Mutating a minibinder against a DUF4410 protein

The surface this binder covers includes an exposed strand, a helical face and nearby loops of a DUF4410 domain-containing protein from Acetobacteraceae. All structures and binding outcomes here come from prediction, and none has been measured.

Target sequence: MERRPHPKGQTRSDLTNKGLRASMQSGYLTRRLTLLMPFALAACGGEPPQSFPPLRFNDLPPIQLNVASIEIEQRFFPSGMAPDVSNKAPEPPIEALKAMANDRLQAFGTANKAIFGIQDASMMRENDIVTGSFAVSLTILDDNGAQLGFAEARVQSRHVGRIHDIRPVLYDMTNAMMNDMNIEFEYQIRHNLKAWLTDGAAPDTAVEQAPLEQPPAR

Starting binder, 68 residues: DYDERVVPFSRPARSAAEAEREAAEYERYRRRNRRDDYDPNAEIRSRYRYDPDRRTLYPRYEYRRRYR

Predicted starting complex, target first:
Amino acid sequence: MERRPHPKGQTRSDLTNKGLRASMQSGYLTRRLTLLMPFALAACGGEPPQSFPPLRFNDLPPIQLNVASIEIEQRFFPSGMAPDVSNKAPEPPIEALKAMANDRLQAFGTANKAIFGIQDASMMRENDIVTGSFAVSLTILDDNGAQLGFAEARVQSRHVGRIHDIRPVLYDMTNAMMNDMNIEFEYQIRHNLKAWLTDGAAPDTAVEQAPLEQPPAR
Amino acid sequence: DYDERVVPFSRPARSAAEAEREAAEYERYRRRNRRDDYDPNAEIRSRYRYDPDRRTLYPRYEYRRRYR
């Protein structure tokens, strides 16, 4: 039979990769051991274990819209109970999506308004599966409330695997989903709201070949 | 364990050839505009589906990360 490969496979030679962090000396070495433990933790590129800083997006170029104002409209409300685990996220998805809008969208016009809609910001857990779904929209309204433009972006994610602490799982998922959302949302704006960008619409020719000018009549 | 990410969006395309050109354009855009969050354990795949009845490209973007 399979014995326990763990007990012996681990080990002698490799004890130090983890719990041993091992150092070889005790007295004077206690200081060395302490130093080694932090180094081993940090040097491995492991998960961020104890810190969950808020997600910010000021490092990305702003998206300048030819509108007088930008409003955030929250249309998704987490239930706060199972299977919804989004309230356990160290960075709640709702807050991350608001941060993206606040950090990246800028009003640079004198008329009309944009509404940033948060349509979905859910994270649902069943056993060891966590499913995330973020959806946002940007709607341009004239001063009478008529729709002049619309863009929509959605990202989905699914974690599969044993969960010991859900907080880093949710944080990492949210961070990864927001990275994808920042790309997708800007792409959709540049393709569907090109007329509303104040700073040289497309980053390149990619946008101009878009079938931007032929919306079906209906 | 792993993570999967899908970026579902849709846009008009009049033919499969146009849809393929637009999918390639999106992938170039995505690579140019990605934040610098390199992960050597990640596998990224893009899948696109053209629906000729609706004349619509459904670009899908999959991202897999293997956890240990």

Each design mutates the parent sequence, the best binder so far, and is compared with it. Mutated residues always belong to the binder, and the partners they touch belong to the target.

Problem: What does p.Tyr29Asp+p.Asp37Gln do? Tyr29, in the binder's helix, rests against target Ile183 and Tyr187; loop residue Asp37 has no stable partner.

Solution: It is predicted to weaken binding, so the parent stays. The binder cannot be placed reliably. A small, charged aspartate is probably a poor cover for this largely nonpolar patch.

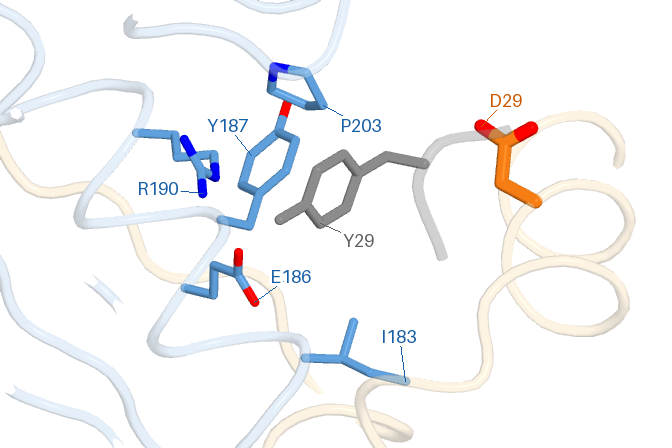
p.Tyr29Asp near target Ile183 and Tyr187, with the old side chain gray, the new one orange and target residues blue. These views use one predicted model apiece and draw its polar contacts as dashes; the text follows the consensus of the predictions, so the two can differ.

Problem: How does p.Tyr29Arg+p.Arg65Tyr fare? It replaces the same ring on Ile183 and Tyr187, plus a strand arginine without lasting contacts.

Solution: The design is inferior by the score, and its position is uncertain. Arginine is long but lacks an aromatic face, which may matter here, although the second mutation could contribute.

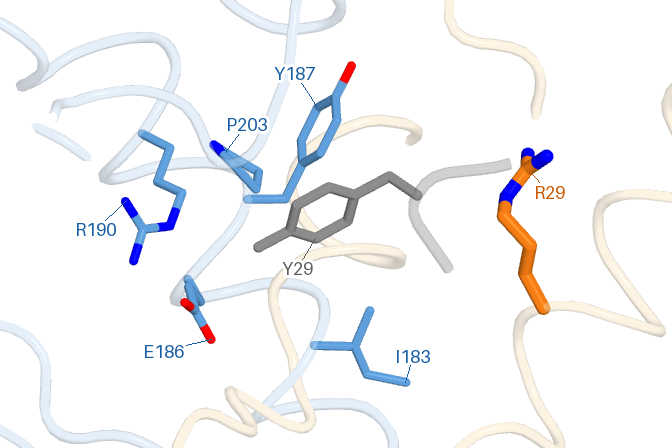
p.Tyr29Arg near target Ile183, Glu186 and Tyr187.

Problem: What follows from p.Tyr26Asn+p.Arg35Asn? Helical Tyr26 hydrogen-bonds to Glu184 and leans on Tyr187. Loop residue Arg35 lies against Phe57 and Leu60, salt-bridges Asp59 and hydrogen-bonds to Asn179.

Solution: The modelled interface deteriorates, with no dependable arrangement emerging. Short, neutral asparagines supply neither the ring nor the charge, and either loss could be responsible.

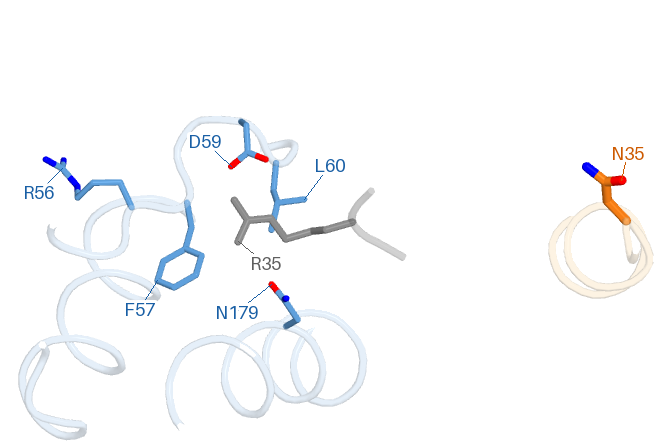
p.Arg35Asn near target Phe57, Asp59, Leu60 and Asn179.

Problem: What about p.Tyr2Gln+p.Asp3Leu, in the binder's first strand? Tyr2 hydrogen-bonds to Arg158 and meets Val160 through both packing and backbone pairing. Asp3 hydrogen-bonds to His159.

Solution: Predicted binding weakens, and the docking is doubtful. Glutamine offers valine less nonpolar surface, while leucine's side chain cannot hydrogen-bond, so both may loosen the strand.

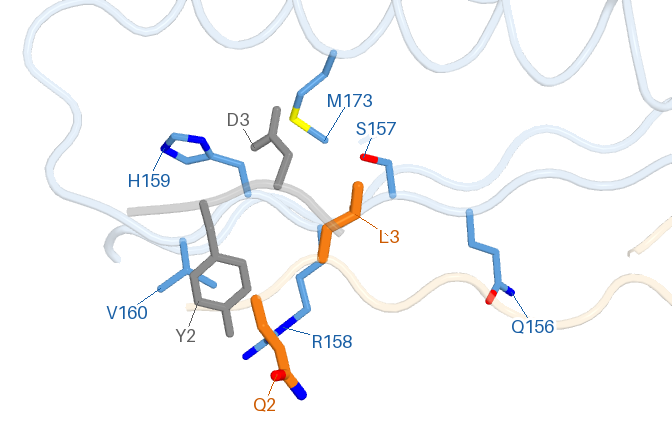
p.Tyr2Gln+p.Asp3Leu near target Arg158, His159 and Val160.

Problem: How does p.Glu4Asp+p.Arg34Pro compare? Strand residue Glu4 makes backbone hydrogen bonds with Ser157 and Arg158 and a salt bridge to Arg158. Arg34, in a loop, grazes Ile183.

Solution: By the score it is inferior, and no trustworthy complex results. Aspartate keeps the charge but may fall short of Arg158; proline could also distort the loop.

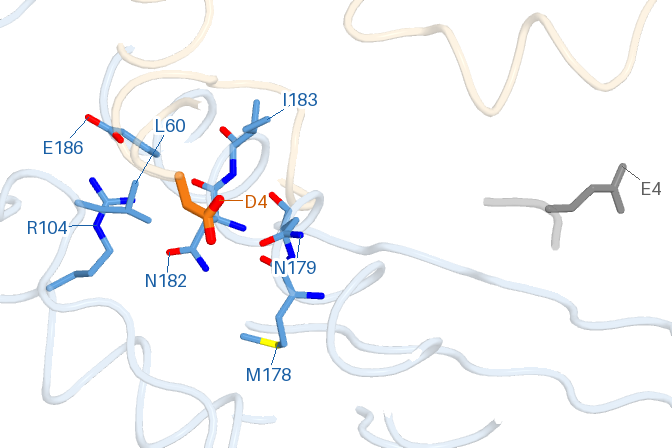
The p.Glu4Asp design, with target Leu60, Asn179 and Ile183 among the residues drawn.

Problem: What happens with p.Asn33Met+p.Tyr67Ser? Helical Asn33 only brushes Ile183, and Tyr67, in the binder's tail, sits against His159.

Solution: The pair is predicted to weaken binding and leaves the placement unresolved. Serine probably cannot replace the ring against histidine; methionine's own effect is unknown.

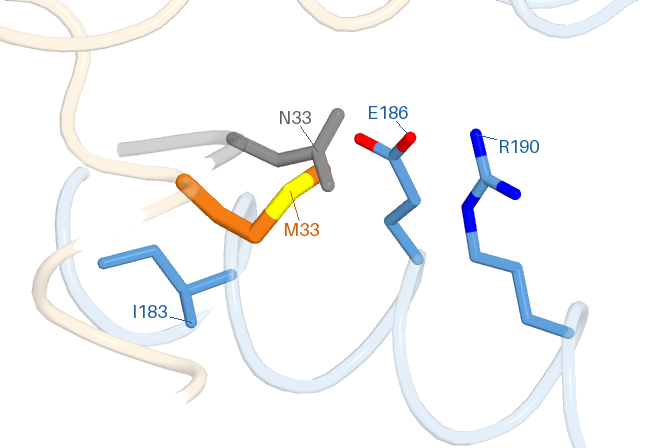
p.Asn33Met near target Ile183, Glu186 and Arg190.

Problem: What is the effect of p.Val6Asn+p.Glu25His? Val6 pairs its backbone with Gln156, and helical Glu25 just reaches His191.

Solution: The modelled interface deteriorates, and the binder's location becomes unclear. Asparagine has the same backbone groups but favors strands less than valine does, which may unsettle the pairing.

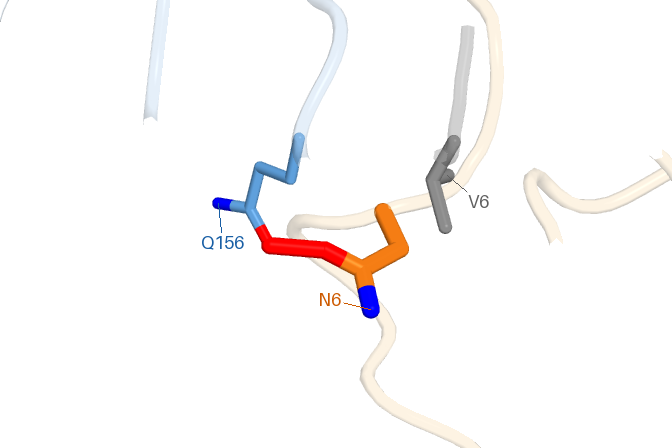
p.Val6Asn beside target Gln156.

Problem: How does p.Glu22Trp+p.Glu25Trp perform? These helical glutamates lightly touch Tyr187 and His191, respectively.

Solution: It is inferior to the parent by the score, without a credible docking. Two bulky rings might crowd the interface, but such faint original contacts explain little.

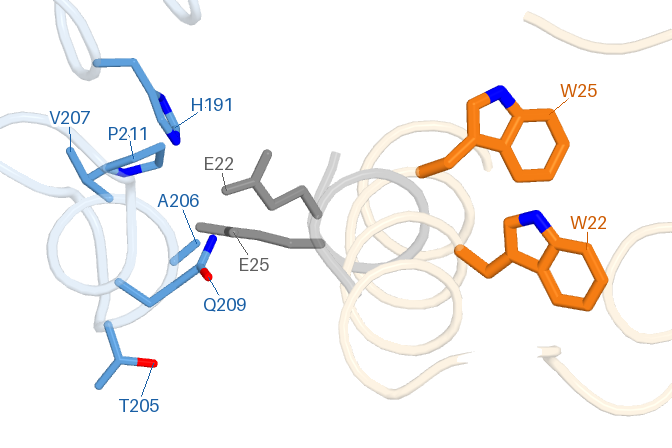
p.Glu22Trp+p.Glu25Trp near target His191, Val207 and Gln209.

Problem: What does p.Asp3Glu+p.Glu25Thr bring? Asp3 holds the hydrogen bond to His159, and Glu25 skims His191.

Solution: Weaker binding is predicted, again with uncertain geometry. A longer acid may misalign the histidine bond, or threonine may destabilize the helix. The starting sequence remains the parent.

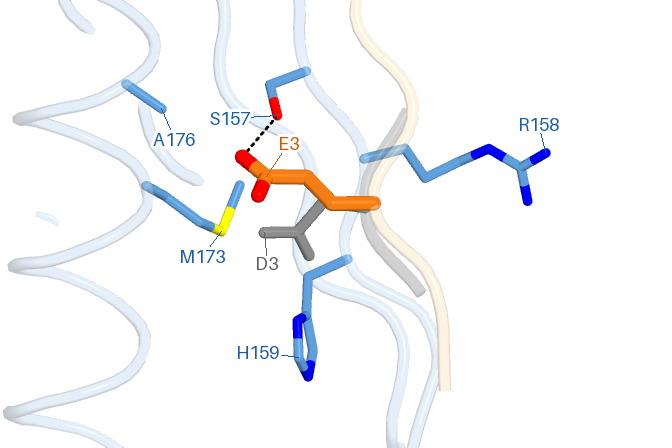
p.Asp3Glu near target Ser157, Arg158 and His159.

Problem: What comes of p.Arg11Ile+p.Glu22Leu? Arg11, in the first strand, has no consistent partner, and Glu22 brushes Tyr187.

Solution: This is predicted to strengthen binding greatly and becomes the parent sequence. Ile11 nestles against Tyr187 and His191, while Leu22 grazes His191. Binder Tyr29 gains hydrogen bonds to the backbone of Ile183 and Tyr187, and binder Glu4 now also lies along Arg158. Binder Pro8 loses target Arg154, and binder Arg35 loses Phe57. Nonpolar side chains plausibly suit these target rings better than charged ones, though neither mutation is tested alone.

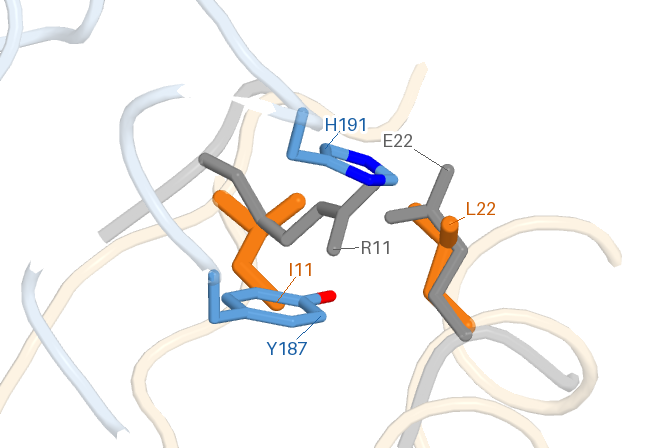
p.Arg11Ile+p.Glu22Leu beside target Tyr187 and His191.

Problem: How does p.Tyr2Trp+p.Tyr26Asn fare? Tyr2 engages Arg158 and Val160, while Tyr26 engages Glu184 and Tyr187.

Solution: The modelled interface deteriorates sharply, and the binder has no reliable position. Asn26 features in a second losing design, suggesting that the tyrosine matters, but tryptophan may also fit poorly at the strand's end.

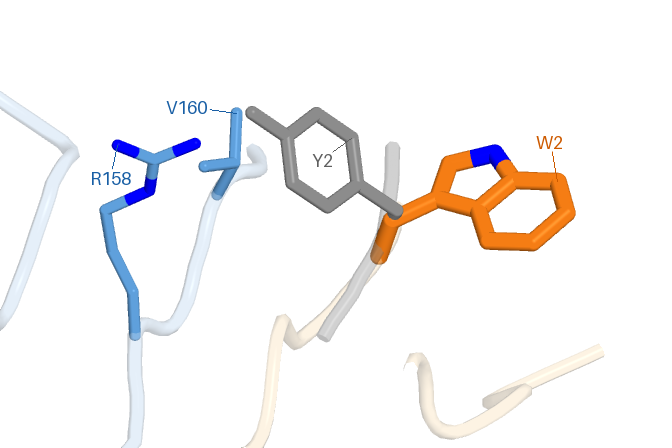
p.Tyr2Trp beside target Arg158 and Val160.

Problem: What does p.Asp1Glu+p.Glu4Tyr change? Terminal Asp1 touches Gly161. Glu4 bonds through its backbone to Ser157 and Arg158, and its side chain flanks and salt-bridges Arg158.

Solution: The design is far inferior by the score. Glu1 still touches Gly161 and Tyr4 keeps the backbone bonds, but the salt bridge and packing with Arg158 vanish. Together with the aspartate design, this suggests that position 4 needs both charge and reach.

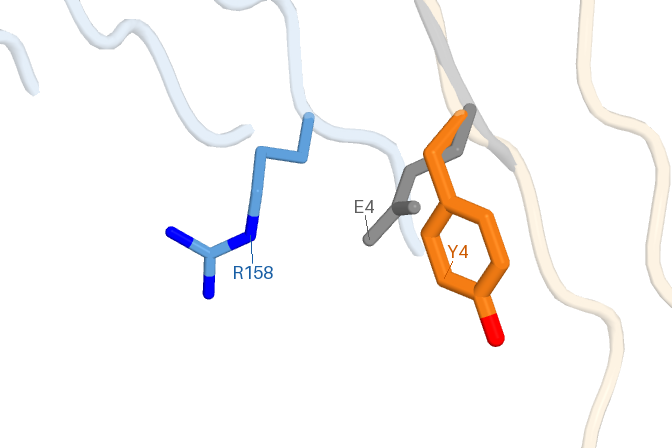
p.Glu4Tyr beside target Arg158.

Problem: What about p.Arg5Tyr+p.Tyr29Phe? Strand residue Arg5 lies against Ser157, Ala176, Met177 and Asp180, forming a salt bridge with the last. Tyr29 covers Ile183 and Tyr187 and hydrogen-bonds to their backbone.

Solution: Predicted binding weakens greatly, and the arrangement is in doubt. Tyrosine cannot supply arginine's charge, and phenylalanine lacks the hydroxyl that probably makes those hydrogen bonds. Either loss could dominate.

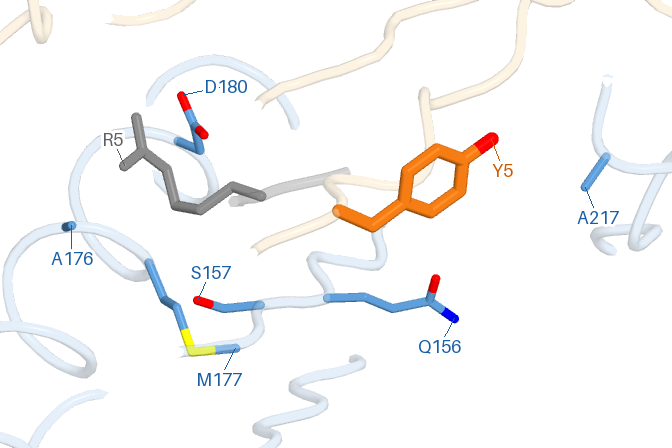
p.Arg5Tyr near target Ser157, Ala176, Met177 and Asp180.

Problem: How does p.Arg35Asn+p.Asp36Asn compare? In this loop, Arg35 salt-bridges Asp59 and rests on Leu60, while Asp36 brushes Asn179.

Solution: The modelled interface deteriorates, so the parent stays. Neither asparagine keeps a stable contact, the binder shifts, and its Tyr29 loses the bond to the Tyr187 backbone. The arginine may help tether this side, consistent with the earlier Asn35 design.

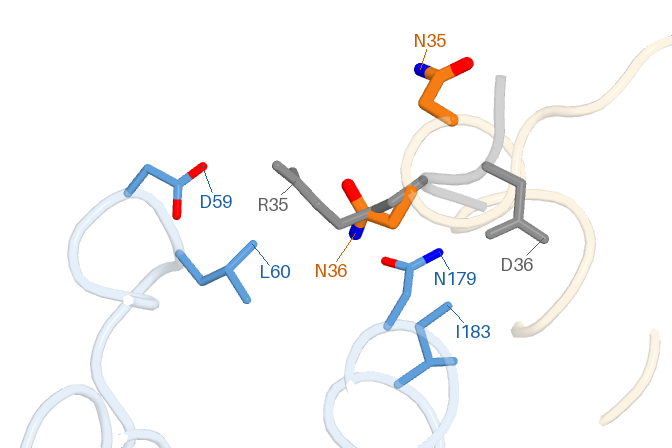
p.Arg35Asn+p.Asp36Asn near target Asp59, Leu60 and Asn179.

Problem: What results from p.Ile44Thr+p.Pro59Ile? These residues, in the binder's second and third strands, have no lasting target contacts.

Solution: The design is far superior by the score and is carried forward. Thr44 lightly touches Met24 and Tyr28, and Ile59 still has no steady partner. The binder repositions, and its Phe9 now presses against Tyr187. The mutated residues' contacts do not explain so large a gain. Replacing proline restores a backbone hydrogen-bond donor and may steady the binder's sheet, but that is an inference.

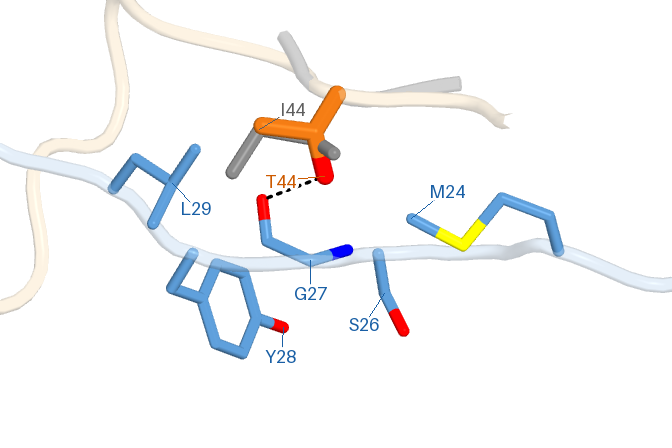
p.Ile44Thr near target Met24 and Tyr28.

The best design overall carries p.Arg11Ile+p.Glu22Leu+p.Ile44Thr+p.Pro59Ile. It is predicted to bind far better than the start, with a confidently modelled interface.

Final binder: DYDERVVPFSIPARSAAEAERLAAEYERYRRRNRRDDYDPNAETRSRYRYDPDRRTLYIRYEYRRRYR

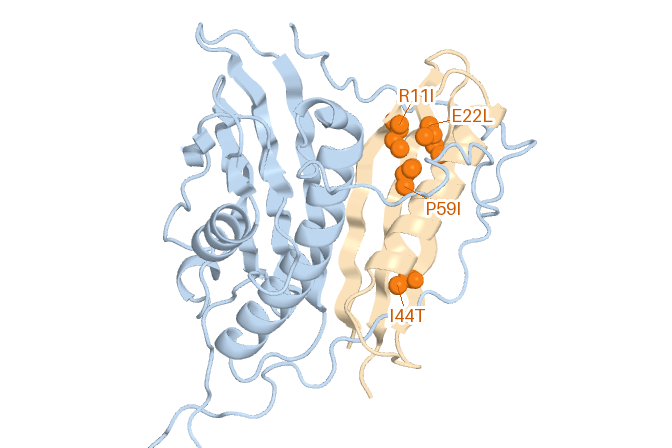
The final complex, with the target pale blue, the binder pale orange and side chains that differ from the start as orange spheres.

The predictions favor a binder strand paired with target Gln156 to Val160. Along it, they favor tyrosine at binder position 2 against Val160, aspartate at 3 for His159, glutamate at 4 for Arg158, arginine at 5 for Asp180 and a strand-forming residue at 6.

On the target's helical face, they favor nonpolar cover with well-placed hydrogen bonds. Binder Phe9, Ile11, Tyr26 and Tyr29 surround target Tyr187, with Ile11 also reaching His191. Binder Tyr26 bonds to Glu184, Tyr29 bonds to the target backbone, and binder Arg30, never mutated, bridges Asp180 and Glu184. Arginine is also preferred at binder position 35, although it retains only its Leu60 contact in the final model.

The predictions argue against shortening or neutralizing the charged strand residues, replacing the interface tyrosines, or placing tryptophans at both 22 and 25. They favor the sheet with Thr44 and Ile59 over the one with isoleucine and proline. Because every design changes two residues, these preferences remain inferences from pairs.